Interviewer: The target is the Ig-like V-type domain of mouse cell adhesion molecule CEACAM5.

Target sequence: GESVLLLVHNLPKNLQSLFWYKGVIAEEKSELIQHIIATSSSLPGPAHSGRETVYSNGSLLLQRVMQNDTGFYTLLTMSTDLKDEIAHVQLQ

Starting minibinder: QLVDRYPSEEERRVARFFRRFARFLRLSEEELERVVEAFFEYAEGDDSVEEFLERISNPELRERLLSAGRDIFYIMRESYRRLEREREERARQ

Folding the sequences together gives this model.
């Protein structure tokens, strides 16, 4: 399969960390990957497949996309003021 | 559950942060509770990040916490202190 970049607009300017999930619910079992801005490090979640890369601008690169990768993805962001926000992206 | 123990939204945000990292850092529930408590002691005092980590007696746990980066704890403390000051100021009005 091909690679797809999932991007979310209007992210908070003072991001501290990012969490990507498969599906519409930001729950632990669906967590793909998290990214800590200060260290530029990524930490895999329980649903991580080895095909995910997350960038500081909030985007998720998913390599070798397969049919079962379609559907919704959820981005949870935490800013430096400890506030969180949720956004959804659909992969068709 | 841990998050529900804290009365203010500002405190709950700190607890949520540590809970989100607990799965990757392999923290037991007891370790998570201890780390959150140590963080609030750090946030209320003048300790350095190093002194905060020294409250964590388990050296393997200290190394796991360091993998998140030293600056994140300092940033969290400063953000928490600012949110607490704002909350207290509104409560006086």
């Amino acid at each position: 399969g091909e690679s797809v970049l999932l991007l979310v607009h209007n992210l908070p300017k003072n991001l501290q960390s990012l969490f990507w999930y498969k599906g519409v619910i930001a729950e632990e079992k669906s967590e793909l990957i998290q990214h800590i801005i200060a260290t530029s490090s990524s930490l895999p979640g329980p649903a991580h497949s080895g095909r995910e890369t997350v960038y500081s601008n909030g985007s998720l690169l998913l390599q070798r996309v397969m049919q079962n990768d379609t559907g919704f993805y959820t981005l949870l962001t935490m800013s430096t003021d400890l506030k969180d926000e949720i956004a959804h992206v659909q992969l068709q | 559950q841990l998050v529900d123990r804290y009365p203010s939204e500002e405190e709950r945000r700190v607890a949520r942060f540590f809970r989100r990292f607990a799965r990757f850092l392999r923290l037991s529930e007891e370790e998570l509770e201890r780390v959150v408590e140590a963080f609030f002691e750090y946030a209320e005092g003048d300790d350095s990040v190093e002194e905060f980590l020294e409250r964590i007696s388990n050296p393997e746990l200290r190394e796991r916490l360091l993998s998140a980066g030293r600056d994140i704890f300092y940033i969290m403390r400063e953000s928490y202190r600012r949110l607490e000051r704002e909350r207290e100021e509104r409560a006086r009005q």

Designer: All the structures and binding effects here are computed predictions, not measurements.

Interviewer: The first mutant changes binder serine 79 to alanine and arginine 82 to glutamate. Ser79 hydrogen-bonds to the target's Thr80 backbone and rests against its Asp81 and Leu82; Arg82 grazes that aspartate. Is it worth synthesizing for tighter binding?

Designer: Probably not; predicted binding looks unchanged, so the starting design remains the current lead. Ala79 keeps the packing without the hydrogen bond, Glu82 makes no lasting contact, and binder Phe17 reaches target Leu82. That bond seems dispensable here.

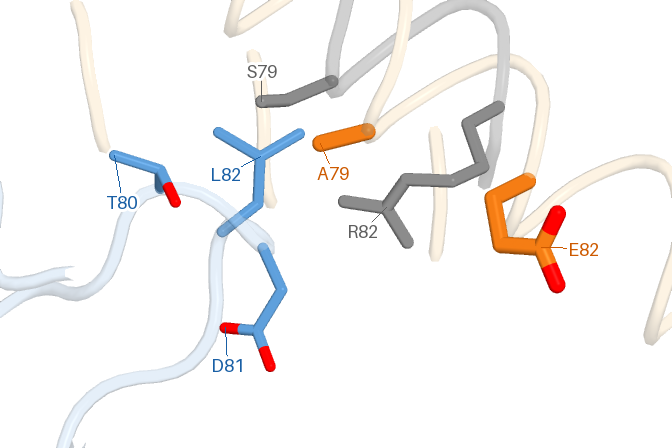
Serine 79 to alanine and arginine 82 to glutamate, with old side chains gray, new ones orange, and target Thr80, Asp81 and Leu82 blue. Only one of the repeated predictions is pictured each time, with dashes for its possible hydrogen bonds; some don't hold up in repeat predictions, and the text doesn't count them.

Interviewer: Binder Arg13 also touches target Leu82. Does changing arginine 13 to isoleucine and serine 79 to phenylalanine gain or lose affinity?

Designer: It loses predicted affinity, and no reliable bound arrangement emerges. Phenylalanine may crowd the target loop, but either mutation could be responsible.

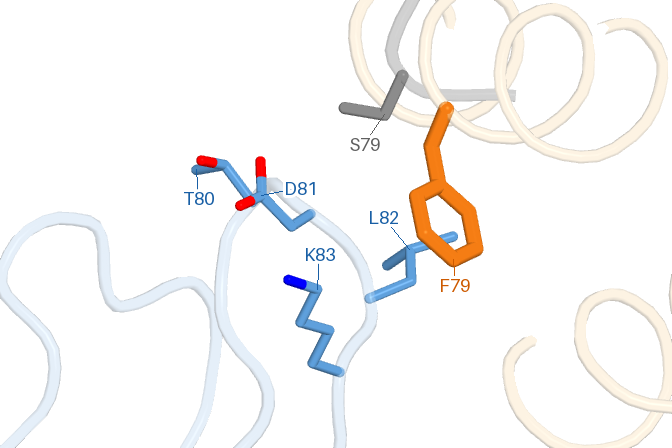
Serine 79 to phenylalanine, beside target Thr80, Asp81, Leu82 and Lys83.

Interviewer: Binder Arg20 lies against target Phe19 and Leu76 and forms a salt bridge with Asp84, while binder Leu83 touches target Leu82. After arginine 20 to leucine and leucine 83 to arginine, does the binder attach better?

Designer: No, it is predicted to attach less well, with its placement uncertain. Arginine offers both a greasy stem and a polar tip, and leucine may replace only the stem, though the mutations aren't separated.

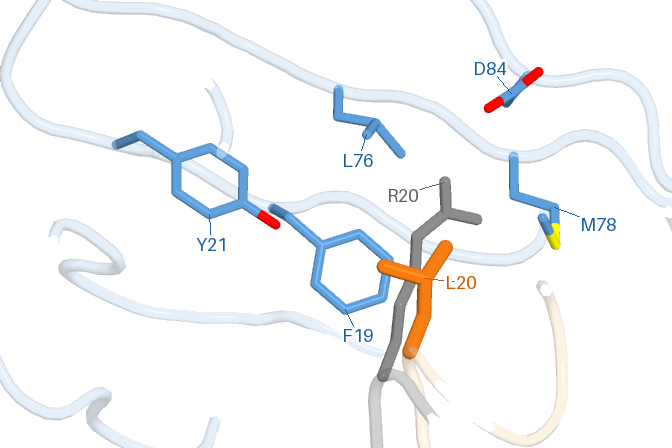
Arginine 20 to leucine, near target Phe19, Leu76 and Asp84.

Interviewer: Binder Ile72 touches target Gln16, and Arg82 skims target Asp81. How does the mutant with isoleucine 72 to valine and arginine 82 to glutamine bind?

Designer: About as the current lead does in the predictions, so neither is kept. Val72 meets target Thr80 instead, Gln82 has no steady partner, and binder Phe17 again reaches target Leu82. Arg82 apparently contributes little.

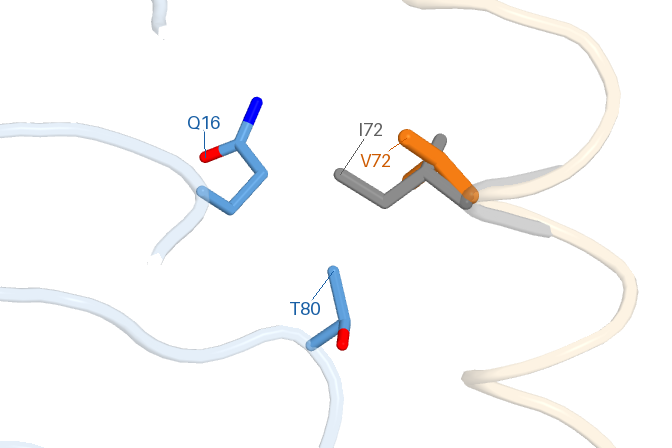
Isoleucine 72 to valine near target Gln16 and Thr80, with the old binder overlaid on the new pose.

Interviewer: Is binding enhanced by arginine 20 to tyrosine and isoleucine 72 to lysine, replacing the partners of target Asp84 and Gln16?

Designer: No, predicted binding is diminished, with no trustworthy pose. Tyrosine may substitute poorly for arginine's flexible, charged reach, although the lysine could also hurt.

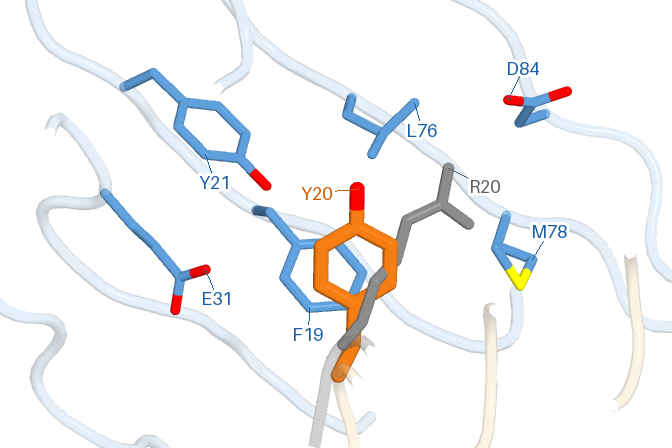
Arginine 20 to tyrosine, near target Phe19, Tyr21 and Asp84.

Interviewer: Does arginine 20 to isoleucine alone, at the contact with target Phe19, Leu76 and Asp84, weaken or strengthen the grip?

Designer: It weakens the computed grip and leaves the docking unclear. This isolates Arg20, suggesting that hydrophobic bulk cannot replace its length and polar tip.

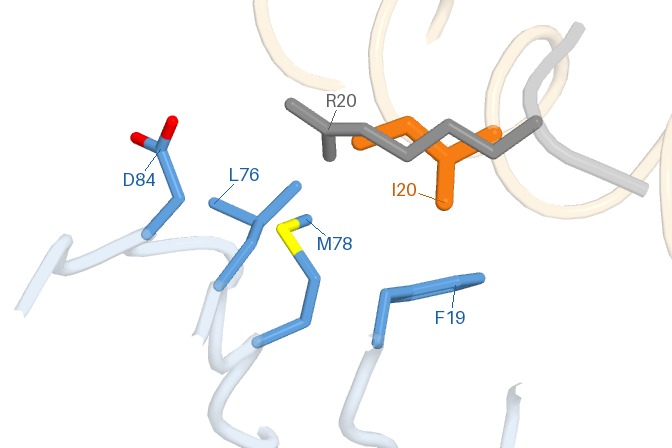
Arginine 20 to isoleucine, near target Phe19, Leu76, Met78 and Asp84.

Interviewer: Binder Ile72 and Ile75 rest on target Gln16 and Thr80, respectively. Is isoleucine 72 to threonine with isoleucine 75 to asparagine worth synthesizing?

Designer: Yes, likely worth it: predicted binding is far better, and this becomes the current lead. Thr72 hydrogen-bonds to target Gln16, and Asn75 stays against Thr80. Binder Val14 and Phe17 gain contact with target Leu82, and binder Met76 with target Thr80. Small polar side chains plausibly suit these polar partners, but neither mutation can take sole credit.

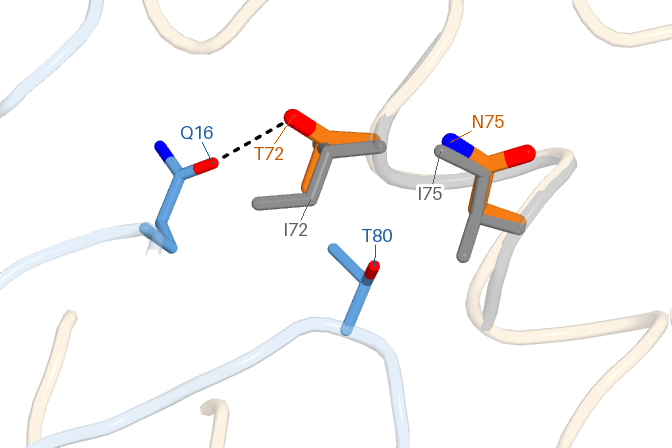
Isoleucine 72 to threonine and isoleucine 75 to asparagine near target Gln16 and Thr80, with the old binder overlaid on the new pose.

Interviewer: Binder Phe21 now leans on target Ile36. Does phenylalanine 21 to alanine gain or lose affinity?

Designer: It loses a great deal of predicted affinity, and the binder cannot be placed confidently. Removing the ring probably leaves a gap against that hydrophobic strand residue.

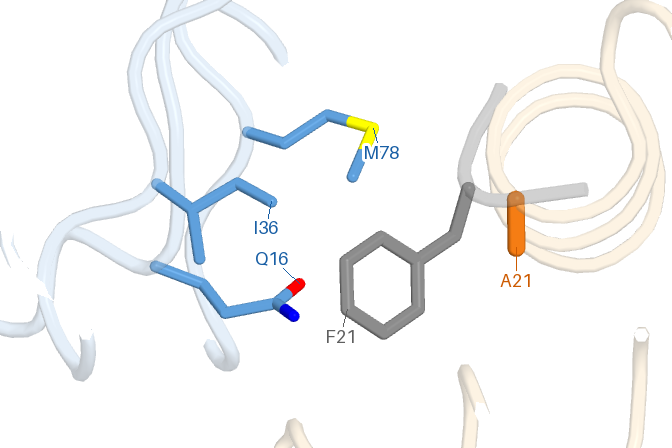
Phenylalanine 21 to alanine, near target Gln16, Ile36 and Met78.

Interviewer: Binder Ala68 just brushes target Gln16, as binder Tyr80 does target Leu82. With alanine 68 to tyrosine and tyrosine 80 to threonine, is attachment better?

Designer: No, modelled attachment is far worse. Tyr68 hydrogen-bonds to target Gln34 and presses against it and Ile36, while the new threonine stays marginal. Binder Arg13 shifts its backbone partner from target Leu82 to Asp81; binder Val14 loses target Leu82, and Phe17 loses target Gln16. The rearrangement may cost more than the new contacts supply.

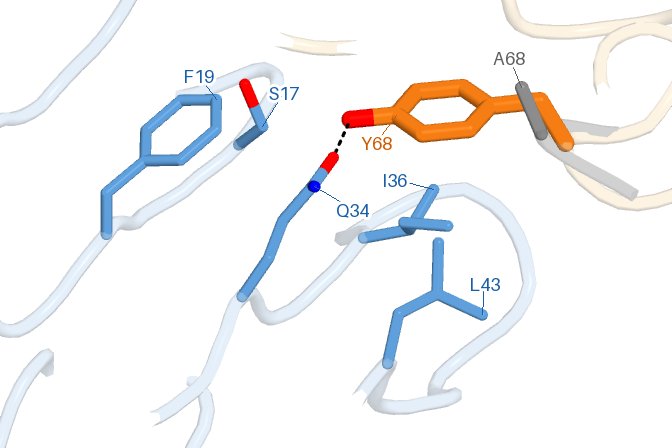
Alanine 68 to tyrosine near target Gln34 and Ile36, with the old binder overlaid on the new pose.

Interviewer: Binder Arg13 touches target Leu82 and hydrogen-bonds to its backbone, with Tyr80 at the fringe. How does arginine 13 to valine with tyrosine 80 to isoleucine compare?

Designer: It is expected to bind far more weakly than the current lead, without a dependable pose. Valine's side chain cannot make that hydrogen bond, a possible cause, though losing Tyr80 may matter too.

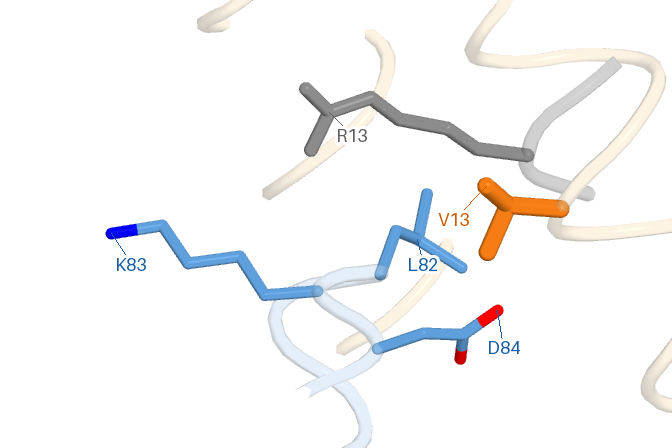
Arginine 13 to valine near target Leu82, Lys83 and Asp84, with the mutant overlaid on the earlier pose.

Interviewer: Binder Phe24 sits against target Ile36. Does phenylalanine 24 to tyrosine enhance binding?

Designer: Yes, predicted binding is enhanced, making this the current lead. Tyr24 keeps that contact, and binder Ala68 gains a backbone hydrogen bond to target Gln16. The added hydroxyl shows no bond of its own, so the benefit may be indirect.

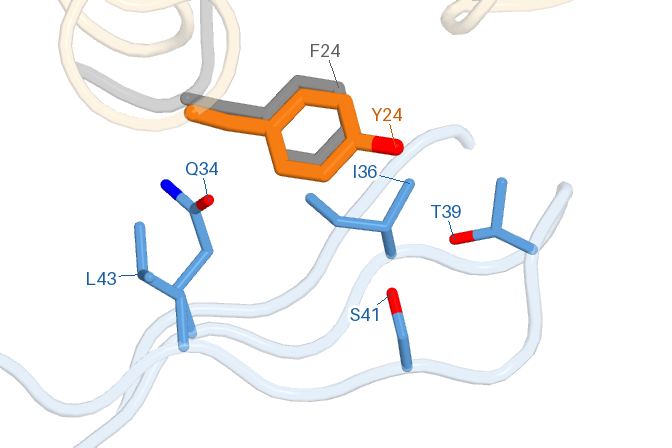
Phenylalanine 24 to tyrosine, near target Ile36, Thr39 and Ser41.

Interviewer: Binder Phe21 now touches target Gln16 and Ile36, and Ala68 has that backbone bond. Do phenylalanine 21 to asparagine and alanine 68 to phenylalanine weaken or strengthen the grip?

Designer: They strengthen the predicted grip, and both join the current lead. Asn21 hydrogen-bonds to target Gln34, while Phe68 covers target Gln16 and Ile36. Binder Arg20 trades its salt bridge for hydrogen bonds to target Tyr21 and the Ala26 backbone, and Phe17 leaves target Leu82. The new ring seems to take over the old ring's job, which could explain why Phe21 is dispensable here but not in the alanine mutant.

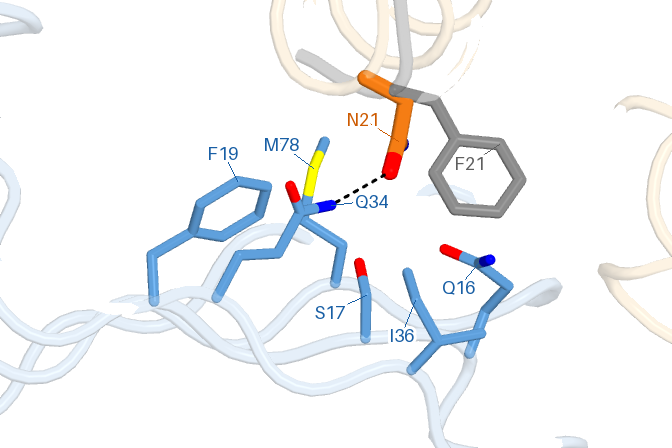
Phenylalanine 21 to asparagine, near target Gln16, Gln34 and Ile36.

Interviewer: Binder Phe17 contacts target Gln16 and Met78. Binder Arg23 pairs with the charge of target Glu31, touches Leu43 and hydrogen-bonds to the Pro44 backbone. Is phenylalanine 17 to valine with arginine 23 to methionine worth making?

Designer: No, it is predicted to bind worse. Val17 retains only target Met78, and Met23 touches target Pro46 instead. Binder Asn21 gains a bond to target Gln16, but Arg20 loses its bond to target Ala26. The missing charge and reduced packing could both contribute.

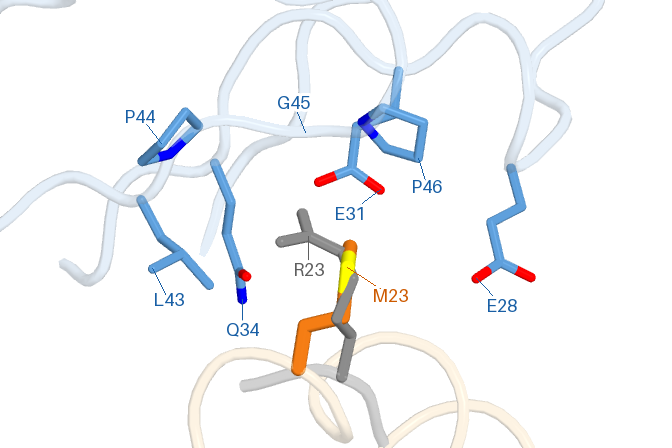
Arginine 23 to methionine, near target Glu31, Leu43, Pro44 and Pro46.

Interviewer: Binder Gln1 sits in a loop without consistent target contact. Does glutamine 1 to serine gain or lose affinity?

Designer: Neither; computed affinity is conserved, and the current lead stays. Serine finds no steady partner either, which likely explains it.

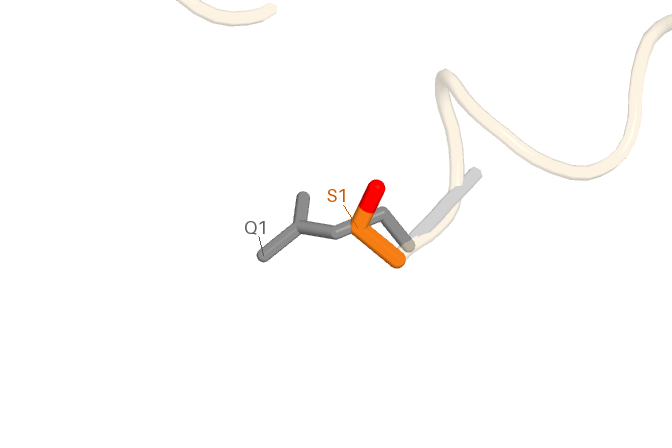
Glutamine 1 to serine, with no target residue close enough to draw.

Interviewer: Binder Gly69, in a loop, grazes target Ala38, and Thr72 now rests on target Thr80. Do glycine 69 to methionine and threonine 72 to asparagine improve attachment?

Designer: No, predicted attachment is about as before, so neither is kept. Met69 brushes target Gln16, and Asn72 holds the Thr80 contact, which binder Asn75 and Met76 lose. Binder Tyr24 gains hydrogen bonds to target Thr39 and Ser41, while Asn21 switches from target Gln34 to Ser17. Gains and losses may cancel.

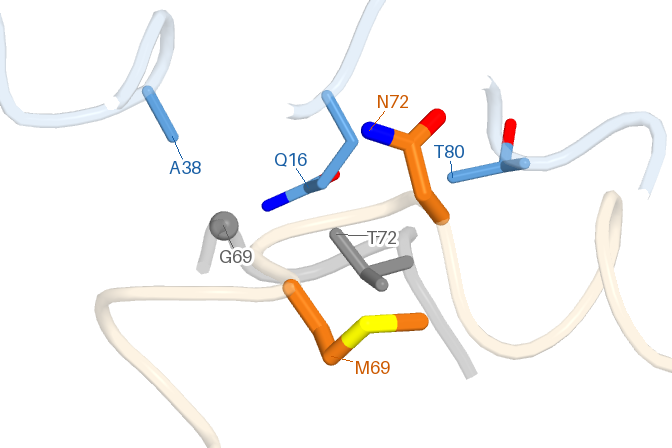
Threonine 72 to asparagine and glycine 69 to methionine, near target Gln16, Ala38 and Thr80.

Interviewer: Binder Arg13 bonds to the target's Leu82 backbone, and Asn21 to its Gln34. How does the mutant with arginine 13 to tyrosine and asparagine 21 to isoleucine bind?

Designer: Far more weakly than the current lead, by prediction. Tyr13 meets target Met78, Leu82 and Lys83 and bonds to the target's Ser79 backbone, but Ile21 scarcely reaches target Phe19 and Gln34. Binder Arg20 loses target Ala26, and Thr72 loses target Thr80. The new packing apparently cannot offset these losses, though neither mutation is isolated.

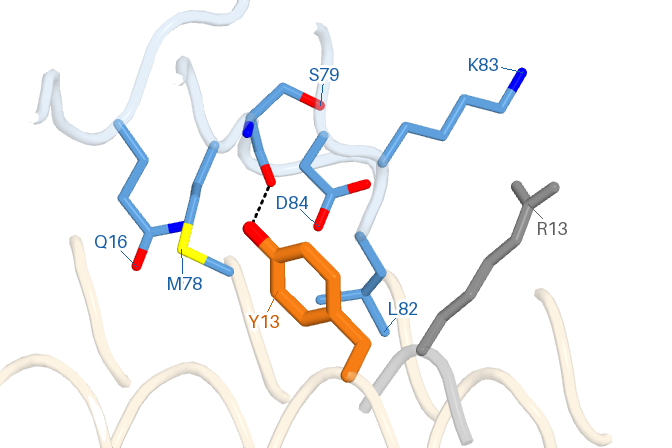
Arginine 13 to tyrosine, near target Met78, Ser79, Leu82 and Lys83.

Interviewer: Which design is best overall?

Designer: The one carrying Asn21, Tyr24, Phe68, Thr72 and Asn75. It is predicted to bind far better than the start, with a confidently modelled interface.

Its sequence: QLVDRYPSEEERRVARFFRRNARYLRLSEEELERVVEAFFEYAEGDDSVEEFLERISNPELRERLLSFGRDTFYNMRESYRRLEREREERARQ

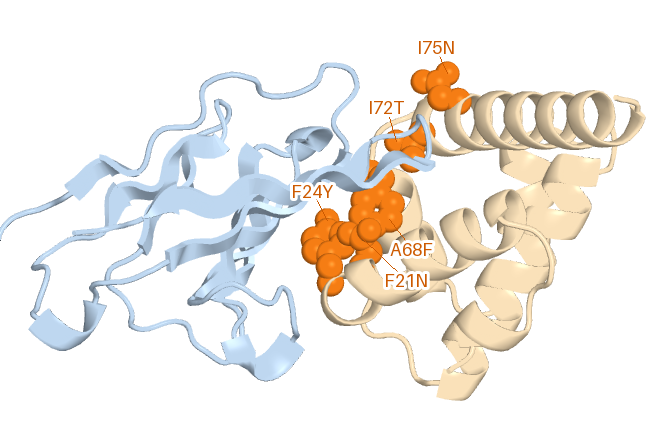
The final complex, with the target pale blue, the binder pale orange and side chains that differ from the start as orange spheres.

Interviewer: What does this target want from a binder?

Designer: On the binder's first helix, the predictions favor long side chains with charged tips: Arg13 at target Leu82, Arg20 across target Phe19, Leu76 and Met78 with bonds to Tyr21 and Ala26, and Arg23 at target Glu31. The evidence is cleanest for Arg20.

They also favor aromatic cover, with binder Tyr24 and Phe68 over target Ile36 and Phe17 on target Met78, alongside Asn21 bonding to target Gln34. At the target's Thr80, they favor small, neutral polar residues at binder positions 72 and 75, while binder Val14, Met76, Ser79 and Leu83 surround target Leu82.

They disfavor hydrophobic or aromatic replacements for those arginines, and removing the ring at position 21 without supplying another. Extra contacts alone do not ensure better predicted binding when established ones are displaced.